The target was an SH3 domain-containing protein from Oscillatoriales, possibly a single domain of it: MPQPKIYPHIIPAILAAYTILSSAALANQPPPPDAKGRFYNIDWPTWRVVDRDPRGLNCRRGPGINHSIVTRLRLMTLLTPVTPRRLEVDKDGDPWMEVRLSNGGSCFISANTWYVMPSWEEQGRR

The starting binder was a 124-residue nanobody: QVQLVESGGSLVQPGGSLRLSCAASGRTFDLENMGWFRQAPGKEREFVAAIYLLVGYMNYADSAKGRFTLSRDNTKNTVYLQMNSLKPDDTAVYYCAASLRPPFSTLPEYYDYWGQGTQVTVSS

Predicted structure:
Amino acid sequence: MPQPKIYPHIIPAILAAYTILSSAALANQPPPPDAKGRFYNIDWPTWRVVDRDPRGLNCRRGPGINHSIVTRLRLMTLLTPVTPRRLEVDKDGDPWMEVRLSNGGSCFISANTWYVMPSWEEQGRR
Amino acid sequence: QVQLVESGGSLVQPGGSLRLSCAASGRTFDLENMGWFRQAPGKEREFVAAIYLLVGYMNYADSAKGRFTLSRDNTKNTVYLQMNSLKPDDTAVYYCAASLRPPFSTLPEYYDYWGQGTQVTVSS
Repeated sequence: MPQPKIYPHIIPAILAAYTILSSAALANQPPPPDAKGRFYNIDWPTWRVVDRDPRGLNCRRGPGINHSIVTRLRLMTLLTPVTPRRLEVDKDGDPWMEVRLSNGGSCFISANTWYVMPSWEEQGRR
Repeated sequence: QVQLVESGGSLVQPGGSLRLSCAASGRTFDLENMGWFRQAPGKEREFVAAIYLLVGYMNYADSAKGRFTLSRDNTKNTVYLQMNSLKPDDTAVYYCAASLRPPFSTLPEYYDYWGQGTQVTVSS
């Protein structure tokens, strides 16, 4: 949710806060999963498929296993959530995140450490 | 089979530091997660920190954030817990744990292998 909205001239204070806060906070800590490995916070720019199923991770038209499969994603595929980030909870209370596809479409994956983990760009971790 | 061997537990003064090590041996290629739990007398075993080995993602308990740092040496199948600014409340037996499969969890029941523990005592 962009919060630009309000005023063109509170720029000096916003610029100072923007400069200090935005770089450090985003670089350091992806959201943790809950105790059972589910992600109800997906505010992180990049993710990777960690599903070792050789058929790939099902990416679906909607949140839940009852939705048709759009495509399958291979292990270690880099994923980018749609903008603005969209997390949906299915009827069983399990979280799903919508991710962008290279063809311009999108689909939903289970937001769970069985299937996906936050990732860092190579420069930040290696 | 996987064996986990902890080392580095000791008596230290408040404010001190310790580095714990956990070496994994055996069929380690199947491990998904490694981490640390601790148990103080009269309390339940609690999560401290863990790493998801495939991508190196690390999670820390709130009590550990900012003071403890998890790291690993892939060439030795070893994870480390650097503990700084130690407090008496950190006194516990520290256990290394590992799991063969997802999810990446803070709950002890998701971990398949456990070391015998190493005692950390923080007192003046």

Residues are numbered sequentially along each chain, not by an antibody scheme. The site combined strands and loops of the target. The nanobody's CDR2 lay against a largely nonpolar surface formed by Val50, Met76, Met117, Pro118, Trp120 and the proline-rich stretch from Pro30 to Pro33. CDR3 met the target's Ala35, Lys36, Thr113 and Trp114, while Glu32 of CDR1 formed a salt bridge with the target's Arg52. All structures and binding outcomes described here were computed, and none came from an assay. Each step edited the binder, starting from the best design so far, and was judged against that design.

The first step was p.Leu54Phe in CDR2, where the leucine had rested on the target's Val50 and Met76. Predicted affinity fell, and the edit was dropped. Phenylalanine kept those partners and reached Arg52 and Leu75, but the binder's Tyr57 lost touch with the target's Trp120. The rigid ring may have gained its contacts by unsettling the loop.

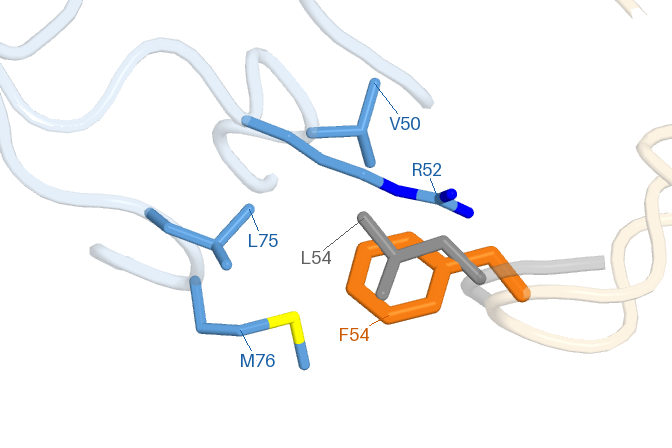
The p.Leu54Phe edit (old side chain gray, new orange) beside target Val50, Arg52, Leu75 and Met76 (blue). Throughout, dashed lines are the polar contacts of just the one model drawn; the text goes by what most predictions agree on, which may be fewer bonds.

Next came p.Tyr52Leu, replacing a CDR2 tyrosine that packed against the target's Val50 and Met117. The modelled interface deteriorated, so tyrosine stayed. Leucine touched only Met117, and the binder's Tyr57 slipped off the target's Pro118, suggesting that position 52 influenced how its neighbours sat.

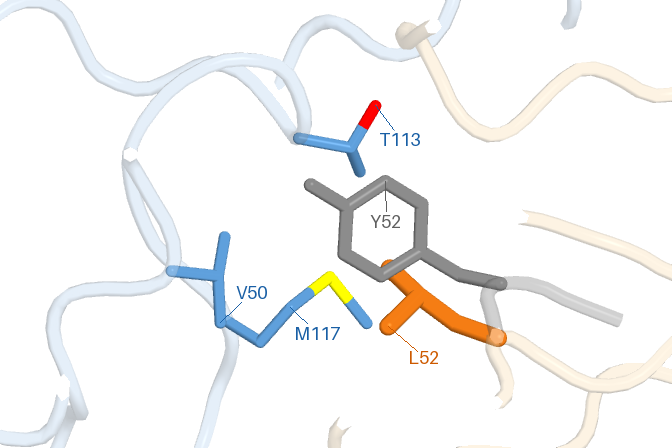
The p.Tyr52Leu edit with target Val50, Thr113 and Met117.

The edit p.Tyr57Trp enlarged a CDR2 ring that lay on the target's Pro30, Pro33, Met117, Pro118 and Trp120 and hydrogen-bonded to the Pro31 backbone. This made the modelled interaction weaker and was not kept. Tryptophan picked up Pro32 but gave up Pro30, Pro118 and the hydrogen bond. Elsewhere, the binder's Arg72 gained a salt bridge to target Glu122, and its Phe104 a backbone hydrogen bond to target Gly37. These evidently did not compensate for a ring that was probably too large for its place.

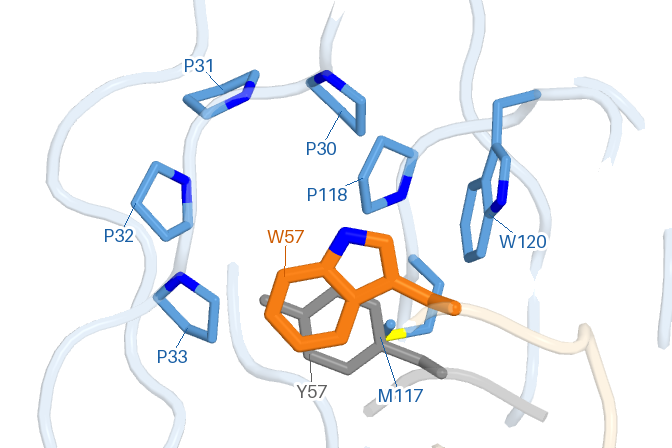
The p.Tyr57Trp edit with target Pro30 to Pro33, Met117, Pro118 and Trp120.

In CDR3, p.Arg101Thr replaced an arginine that had no lasting contact with the target. Predicted affinity stayed about level, and arginine was retained. Threonine touched the target's Trp114, and the backbone bond between binder Phe104 and target Gly37 appeared again, but the additions apparently counted for little.

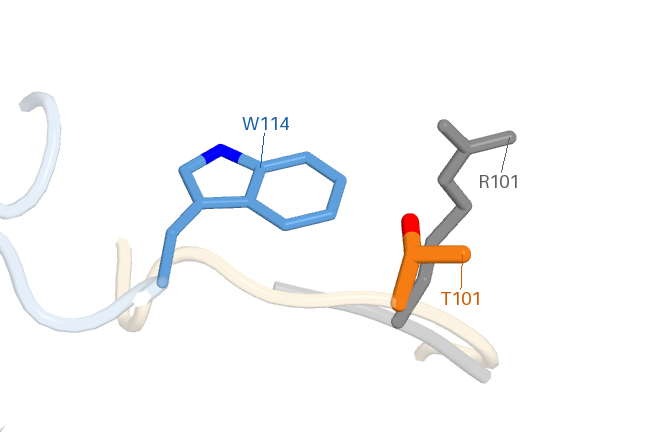
The p.Arg101Thr edit with target Trp114.

Further along CDR3, p.Phe104Glu changed a residue that packed on the target's Thr113 and hydrogen-bonded to it through its own backbone. Predicted affinity fell sharply, and the edit was discarded. The complex could not be modelled with confidence, so no new contacts could be trusted. Plausibly, the edit removed useful nonpolar packing and put a charge where shedding water was costly.

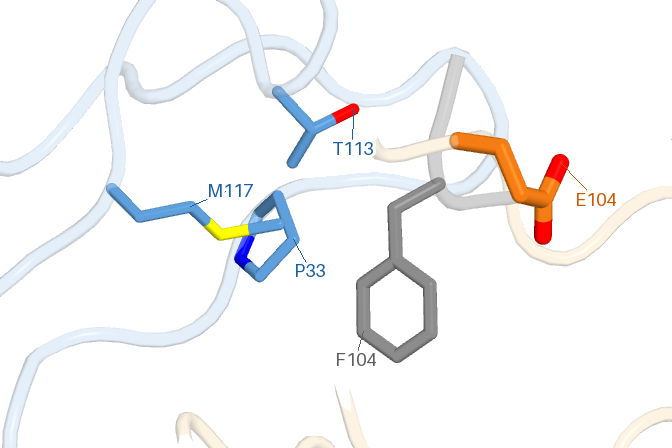
The p.Phe104Glu edit with target Pro33, Thr113 and Met117.

With p.Leu54Tyr, the leucine on the target's Val50 and Met76 gave way to a hydroxyl-bearing ring. The modelled interface deteriorated greatly, leaving leucine in place. Tyrosine touched Arg52, Leu75 and Met76 but lost Val50. As with phenylalanine, an aromatic ring seemed to fit poorly, and the hydroxyl may have pushed it further from the nonpolar patch.

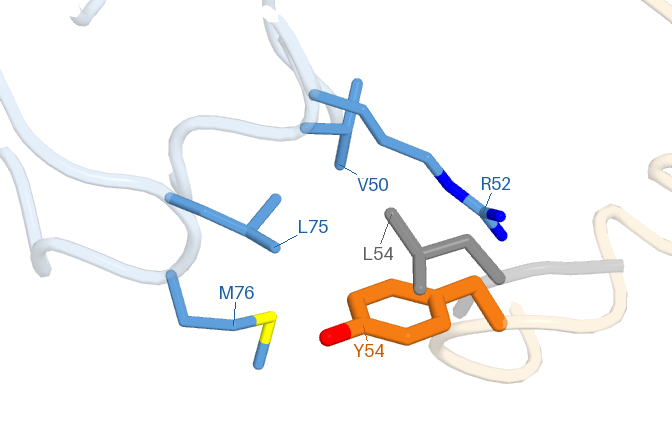
The p.Leu54Tyr edit with target Val50, Arg52, Leu75 and Met76.

The following step, p.Tyr52Asn, swapped the ring on the target's Val50 and Met117 for a small amide. Predicted affinity rose, and this became the best design so far. Asparagine touched only Met117, while the binder's Tyr57 gained contact with the target's Phe39. Leucine had likewise touched only Met117 and fared worse, so shrinking the side chain was not enough. The flat, polar amide may have let the loop settle more favorably.

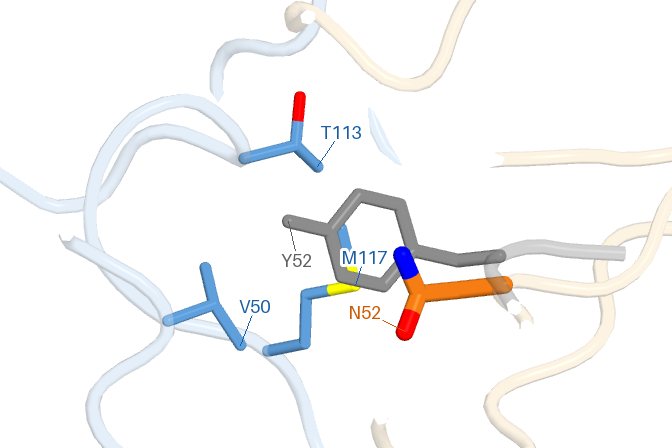
The p.Tyr52Asn edit with target Val50, Thr113 and Met117.

On the Asn52 design, p.Pro103Asp altered a CDR3 proline that leaned on the target's Lys36 and Trp114. The modelled interaction got weaker, and proline stayed. Aspartate packed on Thr113 and Trp114 and hydrogen-bonded to the latter, but left Lys36. The binder's Ser105 and Leu107 lost their contacts with target Ala35, and Tyr57 lost target Phe39. Proline restricts the backbone, so it had probably held CDR3 in a shape that served several residues.

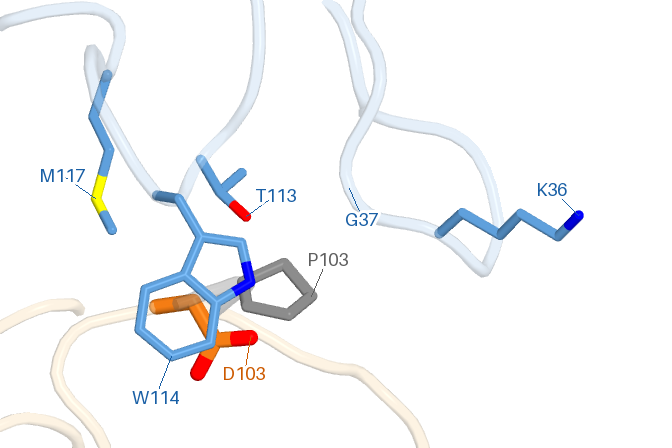
The p.Pro103Asp edit with target Lys36, Gly37, Thr113, Trp114 and Met117.

Back in CDR2, p.Leu53Val shortened a leucine that only grazed the target's Arg126. Predicted affinity fell, so the edit was set aside. Valine made no persistent contact with the target, and the contacts offered little explanation for the decline.

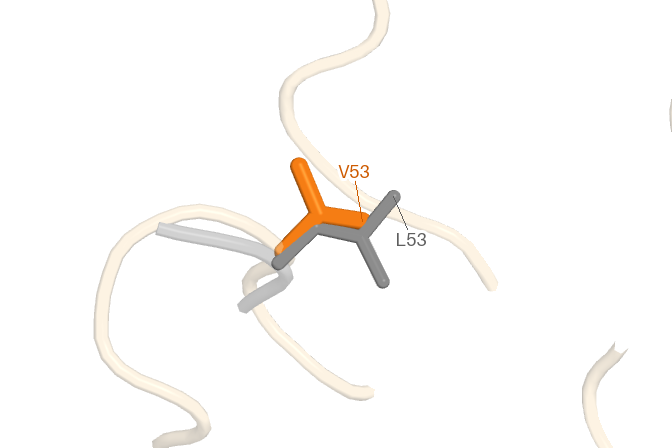
The p.Leu53Val edit, with no target residue near enough to draw.

Then p.Tyr57Phe removed the hydroxyl from a ring that now lay on the target's Pro30, Pro33, Phe39, Met117 and Pro118 and hydrogen-bonded to the Pro31 backbone. The modelled interface improved, and Phe57 joined Asn52 in the best design so far. Phenylalanine kept all the packing and lost the hydrogen bond. That bond had perhaps not repaid the cost of taking the hydroxyl out of water. Together with the tryptophan result, this suggested that a well-sized nonpolar ring mattered most here.

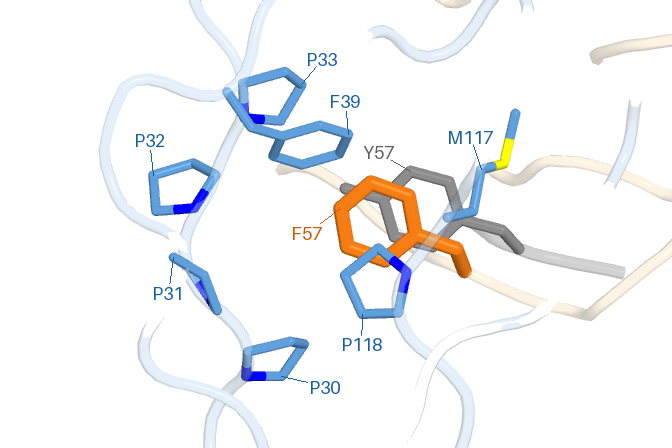
The p.Tyr57Phe edit with target Pro30 to Pro33, Phe39, Met117 and Pro118.

The edit p.Leu54Met put an unbranched side chain in place of the leucine on the target's Val50 and Met76. The modelled interaction was essentially unchanged, and leucine was kept. Methionine added Arg52 and Leu75, just as phenylalanine had, but without the penalty. Its flexibility probably let it adapt where rings could not, though the extra reach brought no benefit.

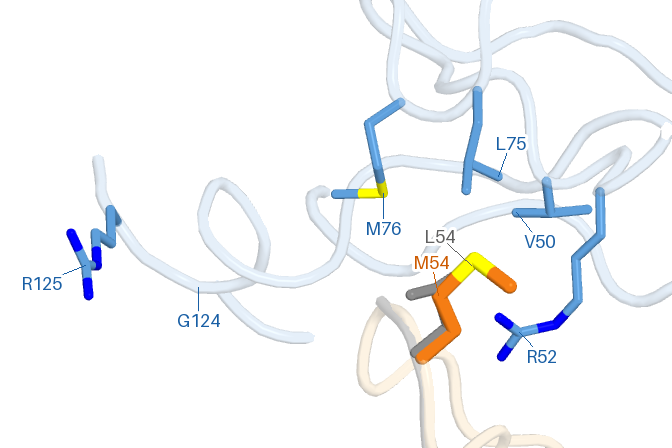
The p.Leu54Met edit with target Val50, Arg52, Leu75, Met76, Gly124 and Arg125.

Another step, p.Asn52Thr, exchanged the asparagine touching the target's Met117 for a different small polar residue. The modelled interaction became weaker, so asparagine remained. Threonine still touched Met117, but the binder's Phe104 lost the contact it had by then formed with that methionine. Small size and polarity were apparently insufficient, and the amide's particular shape may have mattered.

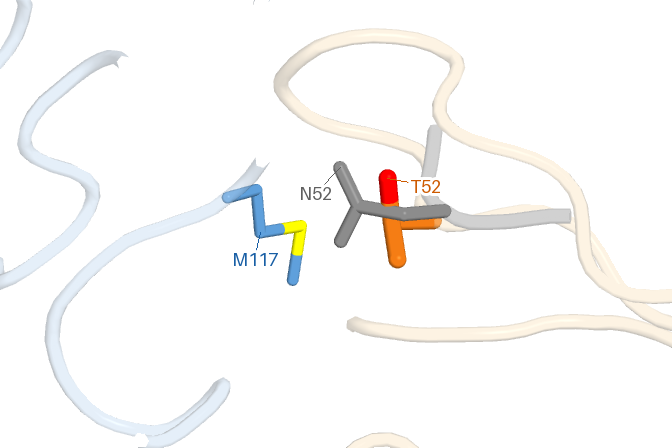
The p.Asn52Thr edit with target Met117.

In CDR1, p.Phe29Ser removed a ring that had no consistent contact with the target. Predicted affinity hardly moved, and the edit was not adopted. Serine did not engage the target either, as expected of a position outside the interface.

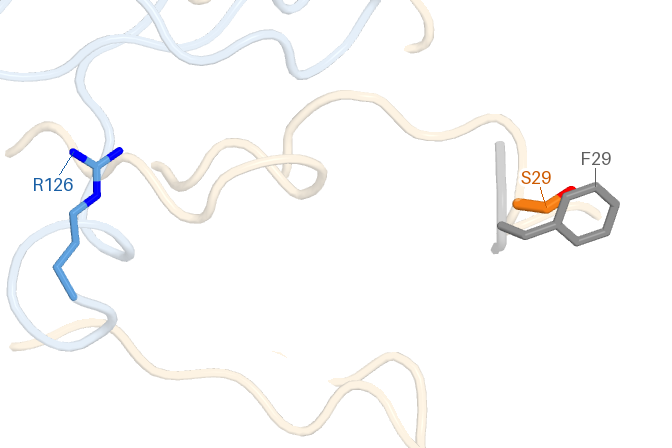
The p.Phe29Ser edit with target Arg126.

With p.Leu53Ile, the leucine that brushed the target's Arg126 became its isomer. The modelled interface was neither better nor worse, and leucine stayed. Like valine, isoleucine made no lasting target contact, so losing Arg126 was unlikely to explain valine's result. Side-chain volume may instead have helped support the CDR2 loop.

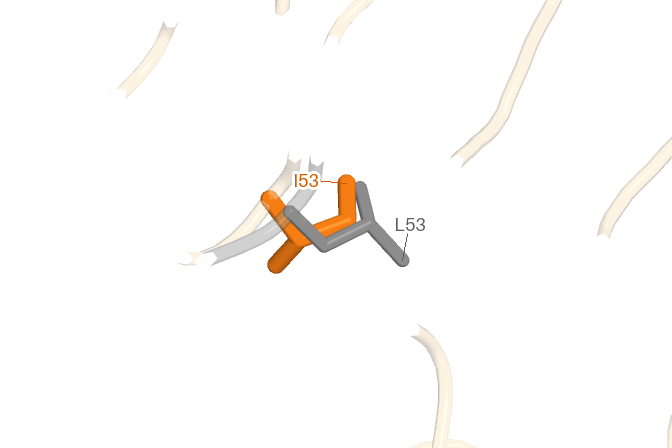
The p.Leu53Ile edit, with no target residue within drawing range.

The edit p.Asn59Met replaced a CDR2 asparagine that lightly touched the target's Pro32 and Pro33. Predicted affinity remained about the same, and the edit was not carried forward. Methionine packed on Pro33, but the binder's Pro103 lost target Lys36 and its Thr106 lost a backbone hydrogen bond to target Ala35. Gain and losses may have cancelled.

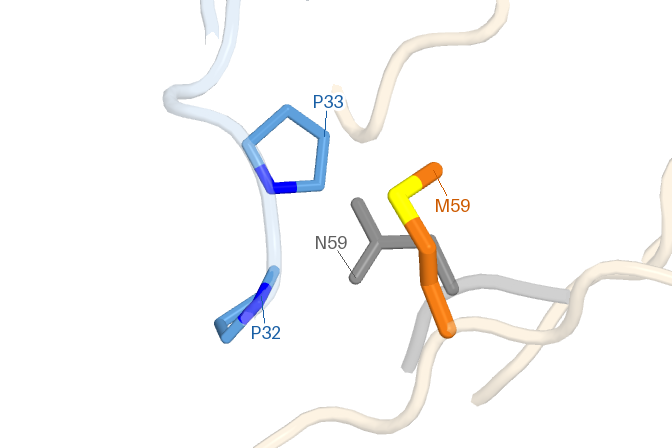
The p.Asn59Met edit with target Pro32 and Pro33.

The best design overall carried p.Tyr52Asn and p.Tyr57Phe. Its interface was modelled with confidence, and its predicted affinity was far above that of the start. Its sequence was: QVQLVESGGSLVQPGGSLRLSCAASGRTFDLENMGWFRQAPGKEREFVAAINLLVGFMNYADSAKGRFTLSRDNTKNTVYLQMNSLKPDDTAVYYCAASLRPPFSTLPEYYDYWGQGTQVTVSS

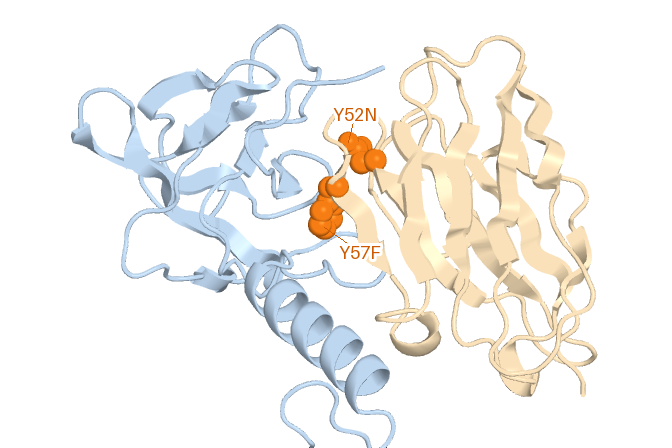
The whole final complex, with the target pale blue, the binder pale orange and the changed side chains as orange spheres.

Against this target, the predictions favored well-fitted side chains over added contacts. In CDR2, that meant phenylalanine at 57 among the target's prolines, Phe39 and Met117, asparagine at 52 beside Met117, and leucine or methionine at 54 on Val50 and Met76. Position 53 did best with a leucine-sized residue. In CDR3, they favored keeping Pro103 against the target's Lys36 and Trp114, and Phe104 against Thr113 and Met117. The binder's Glu32 salt bridge, the packing of Val55 and Pro102, and the hold of residues 105 to 107 on target Ala35 also carried the modelled interface, though these positions were never varied. The predictions argued against aromatic rings at 54, tryptophan at 57, leucine or threonine at 52, valine at 53, and acidic residues at 103 or 104.